Designing a minibinder against the UPF0102 protein FJ311_13250

Target, FJ311_13250 from Rhodospirillales: MSGRAAELVALLLLTLKGYRVLARRFSIGAGTGAGEVDVIARRGHTLAFVEVKSRPDLNTAAESIRPDQRRRIARAADAFVAKRPGLRDCQVRFDAILVAPGRWPRHVPNAWRADE

Starting binder, 84 residues: EDAREELQEALVSFAVDFLANNDDDDDDDDDDEEFILLMIRAVREFQRGGPRALRRLRFPPKFRSPMYKFRRLLERQGREFFAQ

Predicted starting complex, target first:
Amino acid sequence: MSGRAAELVALLLLTLKGYRVLARRFSIGAGTGAGEVDVIARRGHTLAFVEVKSRPDLNTAAESIRPDQRRRIARAADAFVAKRPGLRDCQVRFDAILVAPGRWPRHVPNAWRADE
Amino acid sequence: EDAREELQEALVSFAVDFLANNDDDDDDDDDDEEFILLMIRAVREFQRGGPRALRRLRFPPKFRSPMYKFRRLLERQGREFFAQ
């Protein structure tokens, strides 16, 4: 399963859970890699910044998403909210969705905190 | 709760099976994306306006059979959620 296919499966899963997808492949810094996130989705007062991992070799999402990637996602989250005042009252959450061949997609809410 | 999770698993498994089976016939990722986006649209229409809204959706001929199966699954299981 390609990374594109894994992301599409993640979008379906989030939709089924009642999330509304606000953005896909959001990035900042004009191609500098300063901040990026695979999926941004909202359900009620929860604003989830979701990273999709294809072929993880670990037991938890925290182990599959390295600190430098977490920092890039956090920067993307700050930028996304900064320009959208309607989201300032949402609780920001960082999630992972794990997709592997022959395994169920797994959504891990609160996979890490912004200060990690 | 558990019934909702089982529906989610069934619908996601349906999508994964479709993606896995189409590699031989068509190696164009656009067809895979189009199919999943149709499934997402169907789920959103059902959440918005129930079975009536879902029945208004039209499907390209190449996805007709799998989308009818998906729609029937969604209508059978999703009715329980709206009956509450």
């Amino acid at each position: 399963m390609s990374g594109r296919a894994a992301e599409l499966v993640a979008l379906l899963l989030l939709t089924l859970k009642g999330y509304r997808v606000l953005a896909r492949r959001f990035s900042i810094g004009a191609g500098t890699g300063a901040g990026e996130v695979d999926v941004i989705a909202r359900r009620g007062h929860t604003l989830a910044f979701v990273e999709v991992k294809s072929r993880p070799d670990l037991n938890t999402a925290a182990e599959s998403i390295r600190p430098d990637q977490r920092r890039r996602i956090a920067r993307a989250a700050d930028a996304f909210v900064a320009k959208r005042p309607g989201l300032r009252d949402c609780q920001v959450r960082f999630d992972a969705i794990l997709v592997a061949p022959g395994r169920w997609p797994r959504h891990v809410p609160n996979a890490w905190r912004a200060d990690e | 709760e558990d019934a909702r999770e089982e529906l989610q698993e069934a619908l996601v498994s349906f999508a994964v099976d479709f993606l896995a089976n189409n590699d031989d016939d068509d190696d164009d990722d656009d067809d895979d994306e189009e199919f999943i986006l149709l499934m997402i649209r169907a789920v959103r229409e059902f959440q918005r306006g129930g079975p009536r809204a879902l029945r208004r959706l039209r499907f390209p001929p190449k996805f007709r059979s799998p989308m009818y199966k998906f729609r029937r699954l969604l209508e059978r299981q999703g009715r329980e959620f709206f009956a509450q």

The site centres on a largely hydrophobic target helix bearing Leu8, Val9, Leu11, Leu12, Leu13, Thr15 and Leu16. Nearby lie the target's loop residues Trp104 and Pro105 and its positively charged Arg4, Arg20 and Arg24. The binder meets this surface with its first two helices, and every mutation is in the binder. All structures and outcomes here are computed, with binding judged by scoring modelled complexes rather than by measurement.

1. What does Glu9Arg + Leu37Tyr + Ile40Ala do? Glu9 in helix 1 touches target Trp104. In helix 2, Leu37 has no steady partner, while Ile40 rests on target Leu11, Leu12 and Thr15. Prediction: The variant is far inferior to the start by the score. It cannot be placed reliably on the target, perhaps because alanine is too short to fill the space Ile40 occupies.

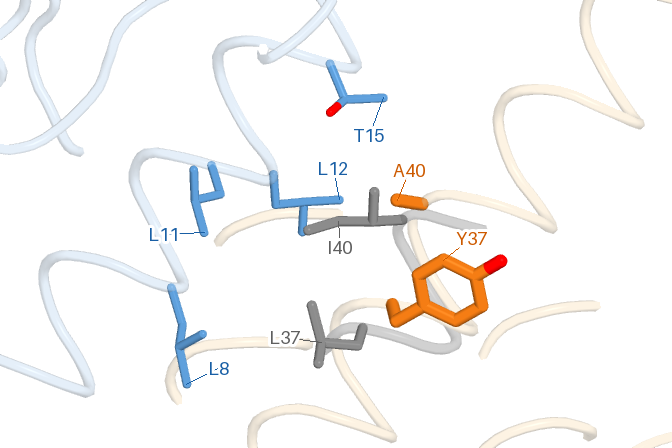
Ile40Ala and Leu37Tyr, with old side chains in gray, new ones in orange, and target Leu8, Leu11, Leu12 and Thr15 in blue. In every panel, a dashed line is a polar contact in that particular model; the description keeps to bonds found in a majority of the models.

2. How does Gln8Asn + Glu9Phe + Arg44Trp fare? Gln8 in helix 1 meets target Leu16, Glu9 meets target Trp104, and Arg44 in helix 2 lies against target Thr15 and the like-charged Arg20. Prediction: The modelled interface deteriorates. Asn8 and Phe9 keep their partners, but Trp44 only grazes Thr15, so lost packing may outweigh any relief from charge repulsion.

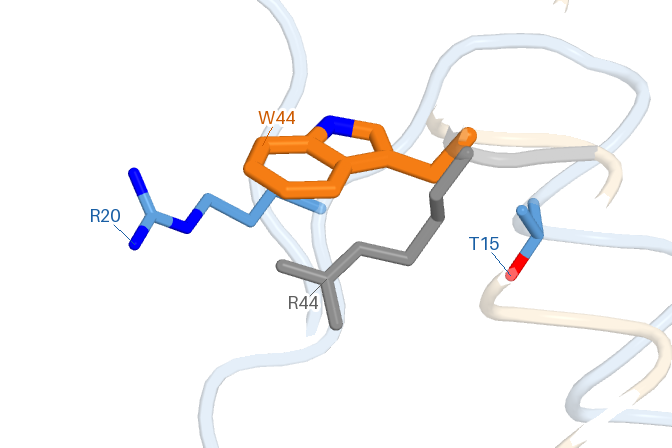
Arg44Trp beside target Thr15 and Arg20.

3. What follows from Glu9Arg + Val12Ile + Ile36Val? Glu9 touches target Trp104, Val12 in helix 1 touches target Leu13 and Pro105, and Ile36 in helix 2 touches target Leu8. Prediction: The modelled interface improves, and all three mutations are carried forward. Arg9 and Val36 hold the same partners, while Ile12 adds target Val9, Leu12, Leu16 and Trp104, and binder Leu19 reaches target Ala5. Isoleucine's extra carbon plausibly fills a hydrophobic gap between the target's helix and loop, though its effect is not isolated.

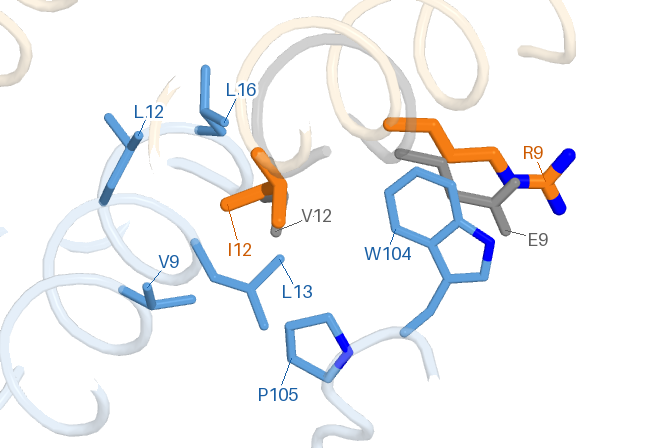
Val12Ile and Glu9Arg with target Val9, Leu12, Leu13, Leu16, Trp104 and Pro105.

4. What happens with Ile12Asp + Glu33Tyr + Arg44Leu? Ile12 sits between the target's helix and loop, Glu33 in helix 2 forms salt bridges with target Arg4 and Arg24, and Arg44 touches target Thr15. Prediction: By the score, this is far inferior to the best design so far. No dependable complex emerges. Burying a charge among leucines and removing the salt bridges are both likely costs.

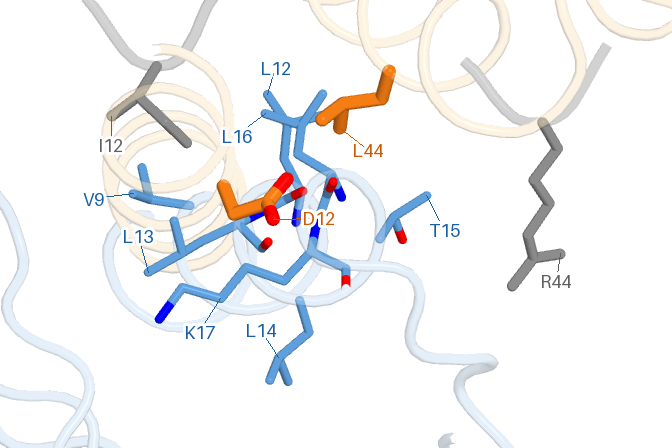
Ile12Asp and Arg44Leu, overlaid on the earlier design's pose, with target Val9 and Leu12 through Lys17.

5. How does Gln8Phe + Val43Leu change the fit? Gln8 contacts target Leu16, and Val43 in helix 2 contacts target Thr15 and Leu16. Prediction: The design is inferior by the score. Phe8 adds target Lys17 and Leu43 keeps its partners, but binder Gln47 loses its hydrogen bond to the backbone of target Thr15. A larger residue at 43 may nudge that part of the helix away.

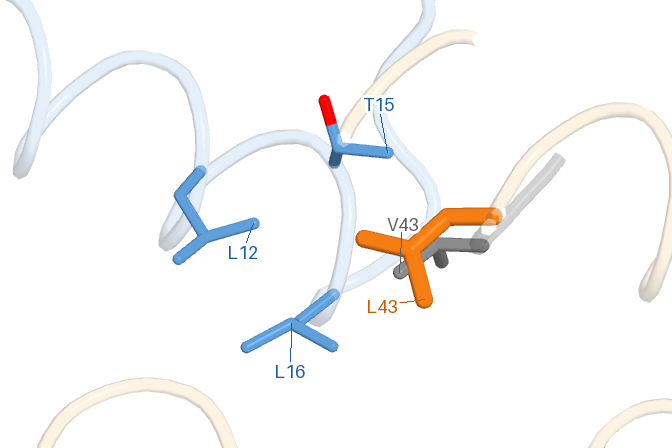
Val43Leu with target Leu12, Thr15 and Leu16.

6. What about Leu37Phe + Val43Tyr? Leu37 now brushes target Arg24, and Val43 rests on target Thr15 and Leu16. Prediction: The modelled interface deteriorates. Phe37 lies against target Leu11 and Arg24, but Tyr43 loses Thr15 and the binder's Gln47 hydrogen bond again disappears. Binder Ile12 and Glu33 also lose packing against target Val9 and Arg4, respectively. Crowding at 43 could explain this trial too.

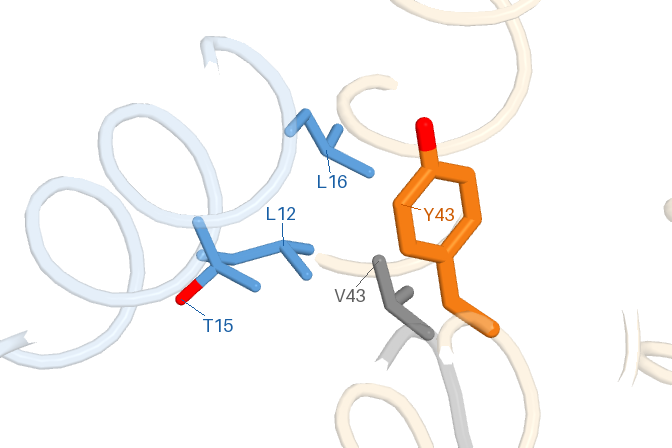
Val43Tyr with target Leu12, Thr15 and Leu16.

7. Where does Arg9Leu + Arg44Asn lead? Arg9 lies on target Trp104, and Arg44 on target Thr15, close to target Arg20. Prediction: The pair is inferior by the score. Leu9 still meets Trp104, whereas Asn44 hardly reaches Thr15. As in trial 2, arginine's long, flexible chain seems to supply packing that its replacement lacks.

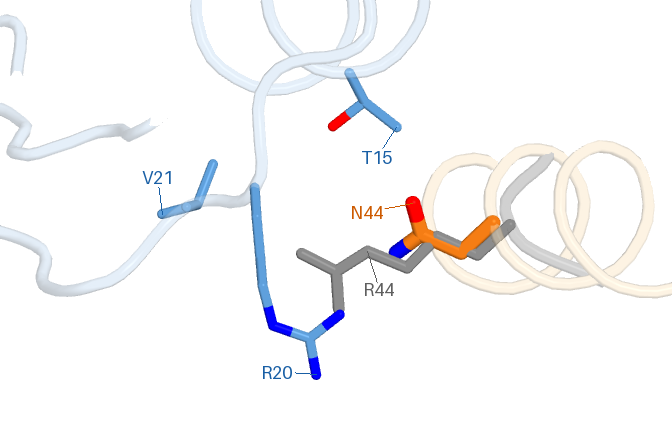
Arg44Asn near target Thr15, Arg20 and Val21.

8. What is the effect of Asp27Leu + Glu80Arg? Neither Asp27, in a loop, nor Glu80, in helix 4, has a steady contact with the target. Prediction: This design is superior by the score, and both mutations are kept. The new residues make no steady contact either, and binder Ile12 loses target Val9, so the contacts do not explain the gain.

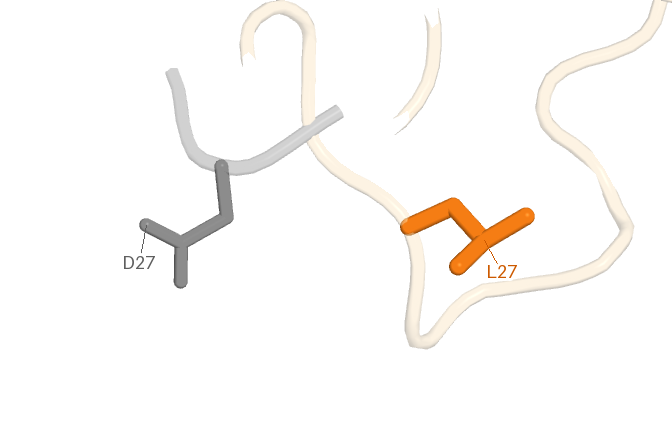
Asp27Leu with the two binders superimposed and no target residue near enough to draw.

9. How does Gln8Asp + Ser13Ala + Ala15Leu, all in helix 1, compare? Gln8 now both touches target Leu16 and hydrogen-bonds to its backbone, Ser13 meets target Trp104, and Ala15 grazes target Leu12. Prediction: The score is essentially unchanged, and the mutations are not kept. Asp8 loses the hydrogen bond, but binder Arg4 makes one in its place. Leu15 covers target Val9 and Leu12, while binder Ala13, Val16 and Val43 give up some contact. Gains and losses may cancel.

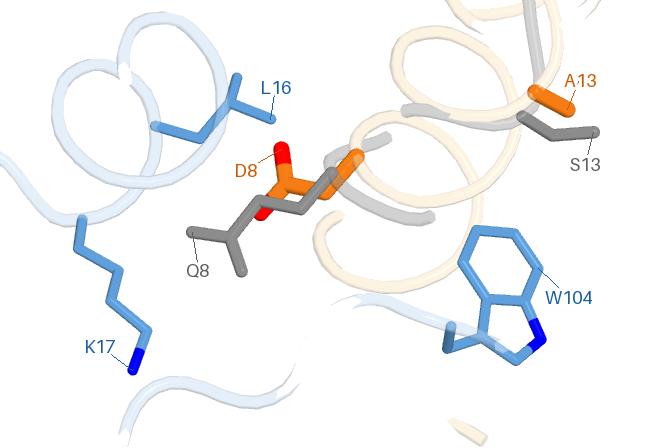
Gln8Asp and Ser13Ala with target Leu16, Lys17 and Trp104.

10. What comes of Met39Val + Ile40Ala + Pro51Glu? Met39 in helix 2 skims target Leu12, Ile40 covers target Leu11, Leu12 and Thr15, and Pro51 in helix 3 has no steady partner. Prediction: The result is far inferior by the score. Its placement on the target is uncertain, possibly because shortening neighbouring side chains strips hydrophobic surface from helix 2.

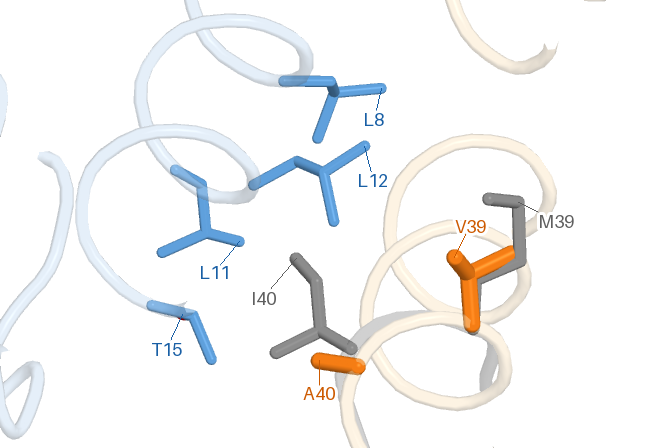
Ile40Ala and Met39Val with target Leu8, Leu11, Leu12 and Thr15.

11. What does Gln8Asp + Ile40Ala do? Gln8 hydrogen-bonds to target Leu16, and Ile40 sits on target Leu11, Leu12 and Thr15. Prediction: The modelled interface deteriorates sharply. Asp8 touches Leu16 without the bond and Ala40 retains only Thr15, though some contacts appear elsewhere. Since Gln8Asp is tolerated in trial 9, albeit in different company, the lost leucine packing at 40 is the likelier cause.

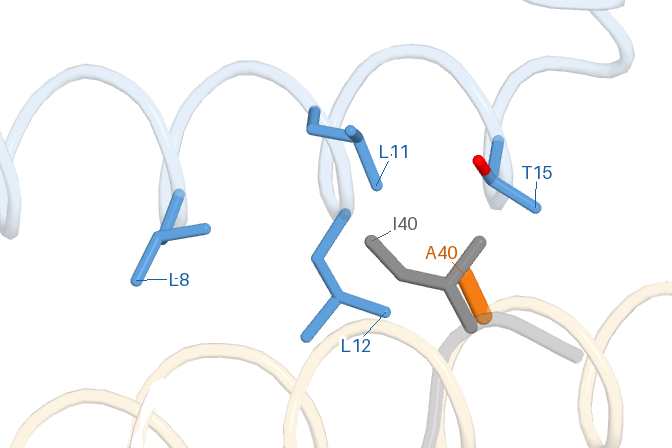
Ile40Ala facing target Leu8, Leu11, Leu12 and Thr15.

12. How does Glu33Arg + Arg44Leu fare? Glu33 pairs with target Arg4 and Arg24 and touches target Leu8, while Arg44 meets target Thr15. Prediction: By the score, it is far inferior to the best design so far. The model finds no trustworthy arrangement. Reversing the charge at 33 probably turns attraction into repulsion, although Arg44Leu, also present in trial 4, may contribute.

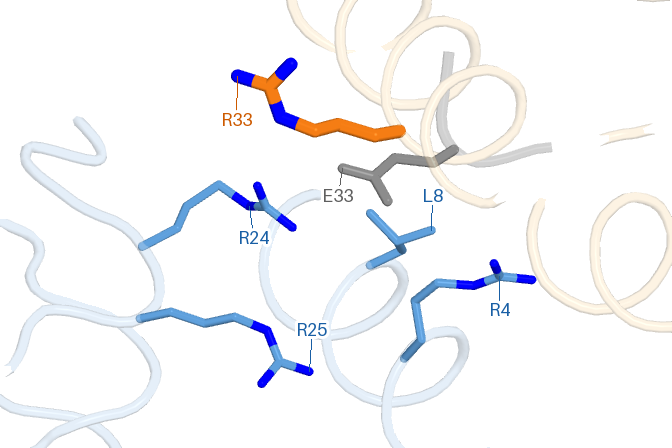
Glu33Arg with target Arg4, Leu8, Arg24 and Arg25.

13. What happens with Ile12Trp + Leu19Met + Asp29Gln? Ile12 contacts target Leu12, Leu13, Leu16, Trp104 and Pro105. Leu19 in helix 1 meets target Ala5 and Leu8, and Asp29 in helix 2 brushes target Arg4. Prediction: This variant is greatly inferior by the score. With no reliable complex to inspect, one reasonable guess is that tryptophan overfills the space at 12.

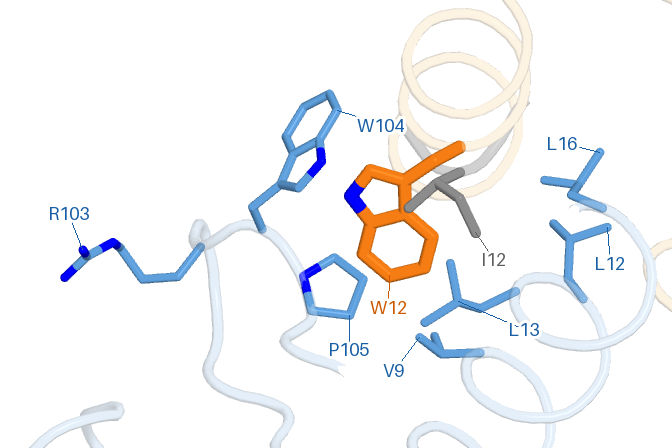
Ile12Trp among target Val9, Leu12, Leu13, Leu16, Arg103, Trp104 and Pro105.

14. What follows from Arg9Tyr + Leu11Tyr + Ile12Val? In helix 1, Arg9 touches target Trp104, Leu11 touches target Leu16, and Ile12 spans the target's helix and loop. Prediction: The modelled interface deteriorates severely. Tyr9 adds a hydrogen bond to the backbone of target Pro105 and Tyr11 keeps Leu16, but Val12 reaches only target Leu13 and Pro105. Binder Gln8, Val16 and Leu19 also lose contacts. The retreat at 12 mirrors trial 3, suggesting that isoleucine's extra reach matters.

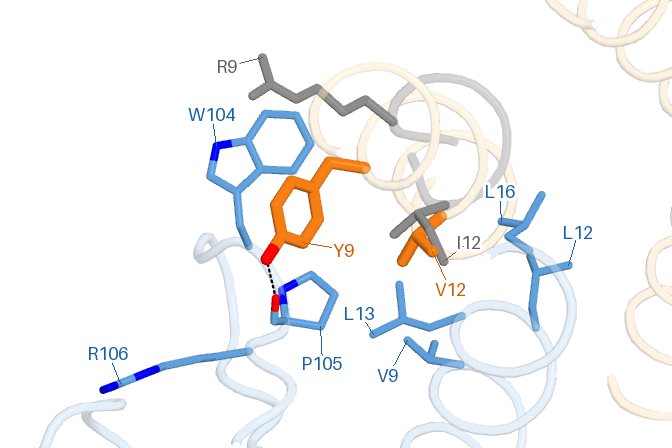
Ile12Val and Arg9Tyr with target residues including Leu12, Leu13, Leu16, Trp104 and Pro105.

15. How does Ser13Ala + Pro66Ala compare? Ser13 lies against target Trp104, and Pro66 in helix 4 has no steady partner. Prediction: The modelled interface holds about level, and neither mutation is kept. Ala13 still meets Trp104, so the serine hydroxyl appears dispensable, in line with trial 9.

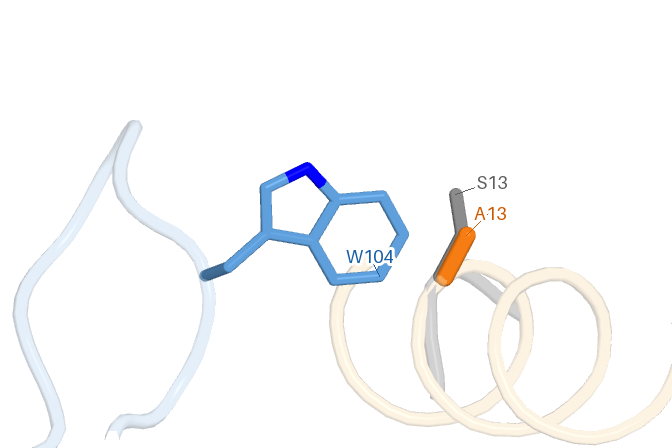
Ser13Ala beside target Trp104.

16. Where does Arg9Phe + Val43Gly lead? Arg9 rests on target Trp104, and Val43 on target Leu16. Prediction: The design is far inferior by the score. Its position on the target is unresolved. Glycine removes the side chain at 43 and may also loosen helix 2, though a cost from Phe9 cannot be excluded.

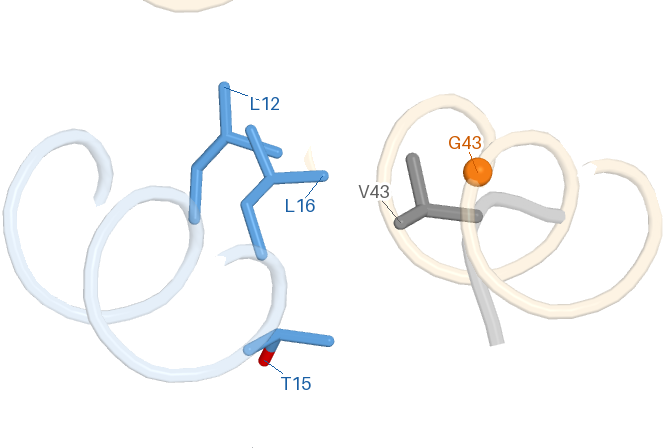
Val43Gly with target Leu12, Thr15 and Leu16.

17. What is the effect of Arg9Met + Leu11Gly? Arg9 lies on target Trp104, and binder Leu11 on target Leu16. Prediction: The modelled interface improves, and both mutations are kept. Met9 stays on Trp104, while Gly11 only grazes target Leu12 and Leu16. Binder Gln8 trades its hydrogen bond for contact with target Lys17, and binder Ile12 and Met39 settle on target Val9 and Leu12, respectively. Binder Val16 loses target Met1 and Val9. Methionine may suit the aromatic ring, or glycine may let its neighbours approach, but the trial cannot separate the two.

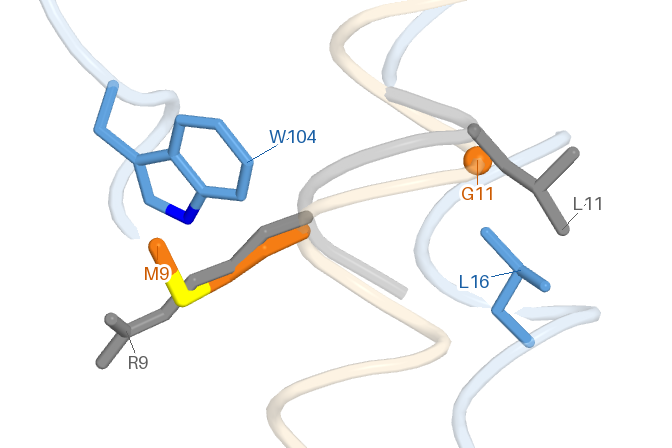
Leu11Gly and Arg9Met with target Leu16 and Trp104.

The best design overall comes from trial 17 and carries Glu9Met + Leu11Gly + Val12Ile + Asp27Leu + Ile36Val + Glu80Arg. It is far superior to the start by the score, and its interface is predicted with confidence.

Final binder: EDAREELQMAGISFAVDFLANNDDDDLDDDDDEEFVLLMIRAVREFQRGGPRALRRLRFPPKFRSPMYKFRRLLERQGRRFFAQ

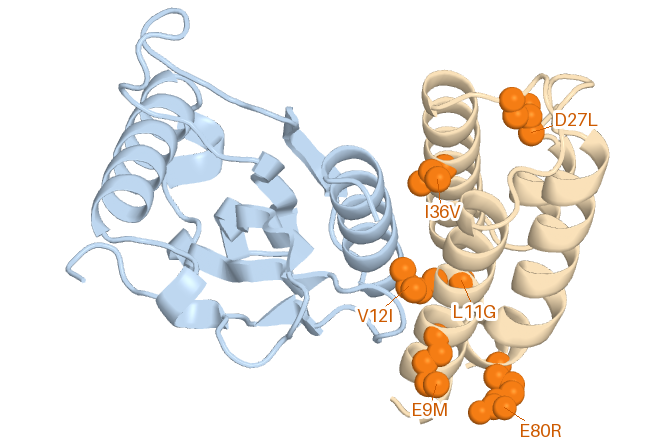
The whole final complex, with the target in pale blue, the binder in pale orange and side chains that differ from the start as orange spheres.

What does this target want from a binder? The predictions favor closely sized hydrophobic side chains along the target's leucine-rich helix, although every trial combines mutations, so each preference is an inference. Isoleucine suits binder position 12, between that helix and target Trp104 and Pro105, and also position 40, over target Leu11, Leu12 and Thr15. A compact valine suits 43, leaving binder Gln47 able to hydrogen-bond to the target backbone. Many side chains at 9 reach target Trp104, with methionine in the best design.

Around this core, the predictions favor glutamate at binder position 33, facing target Arg4 and Arg24, and binder Asp30 also pairs with that Arg4 in the final model. They favor keeping binder Arg44 despite the like charge nearby. They argue against alanine at 40, against aspartate, tryptophan or valine at 12, against enlarging or removing the side chain at 43, and against giving up the negative charge at 33.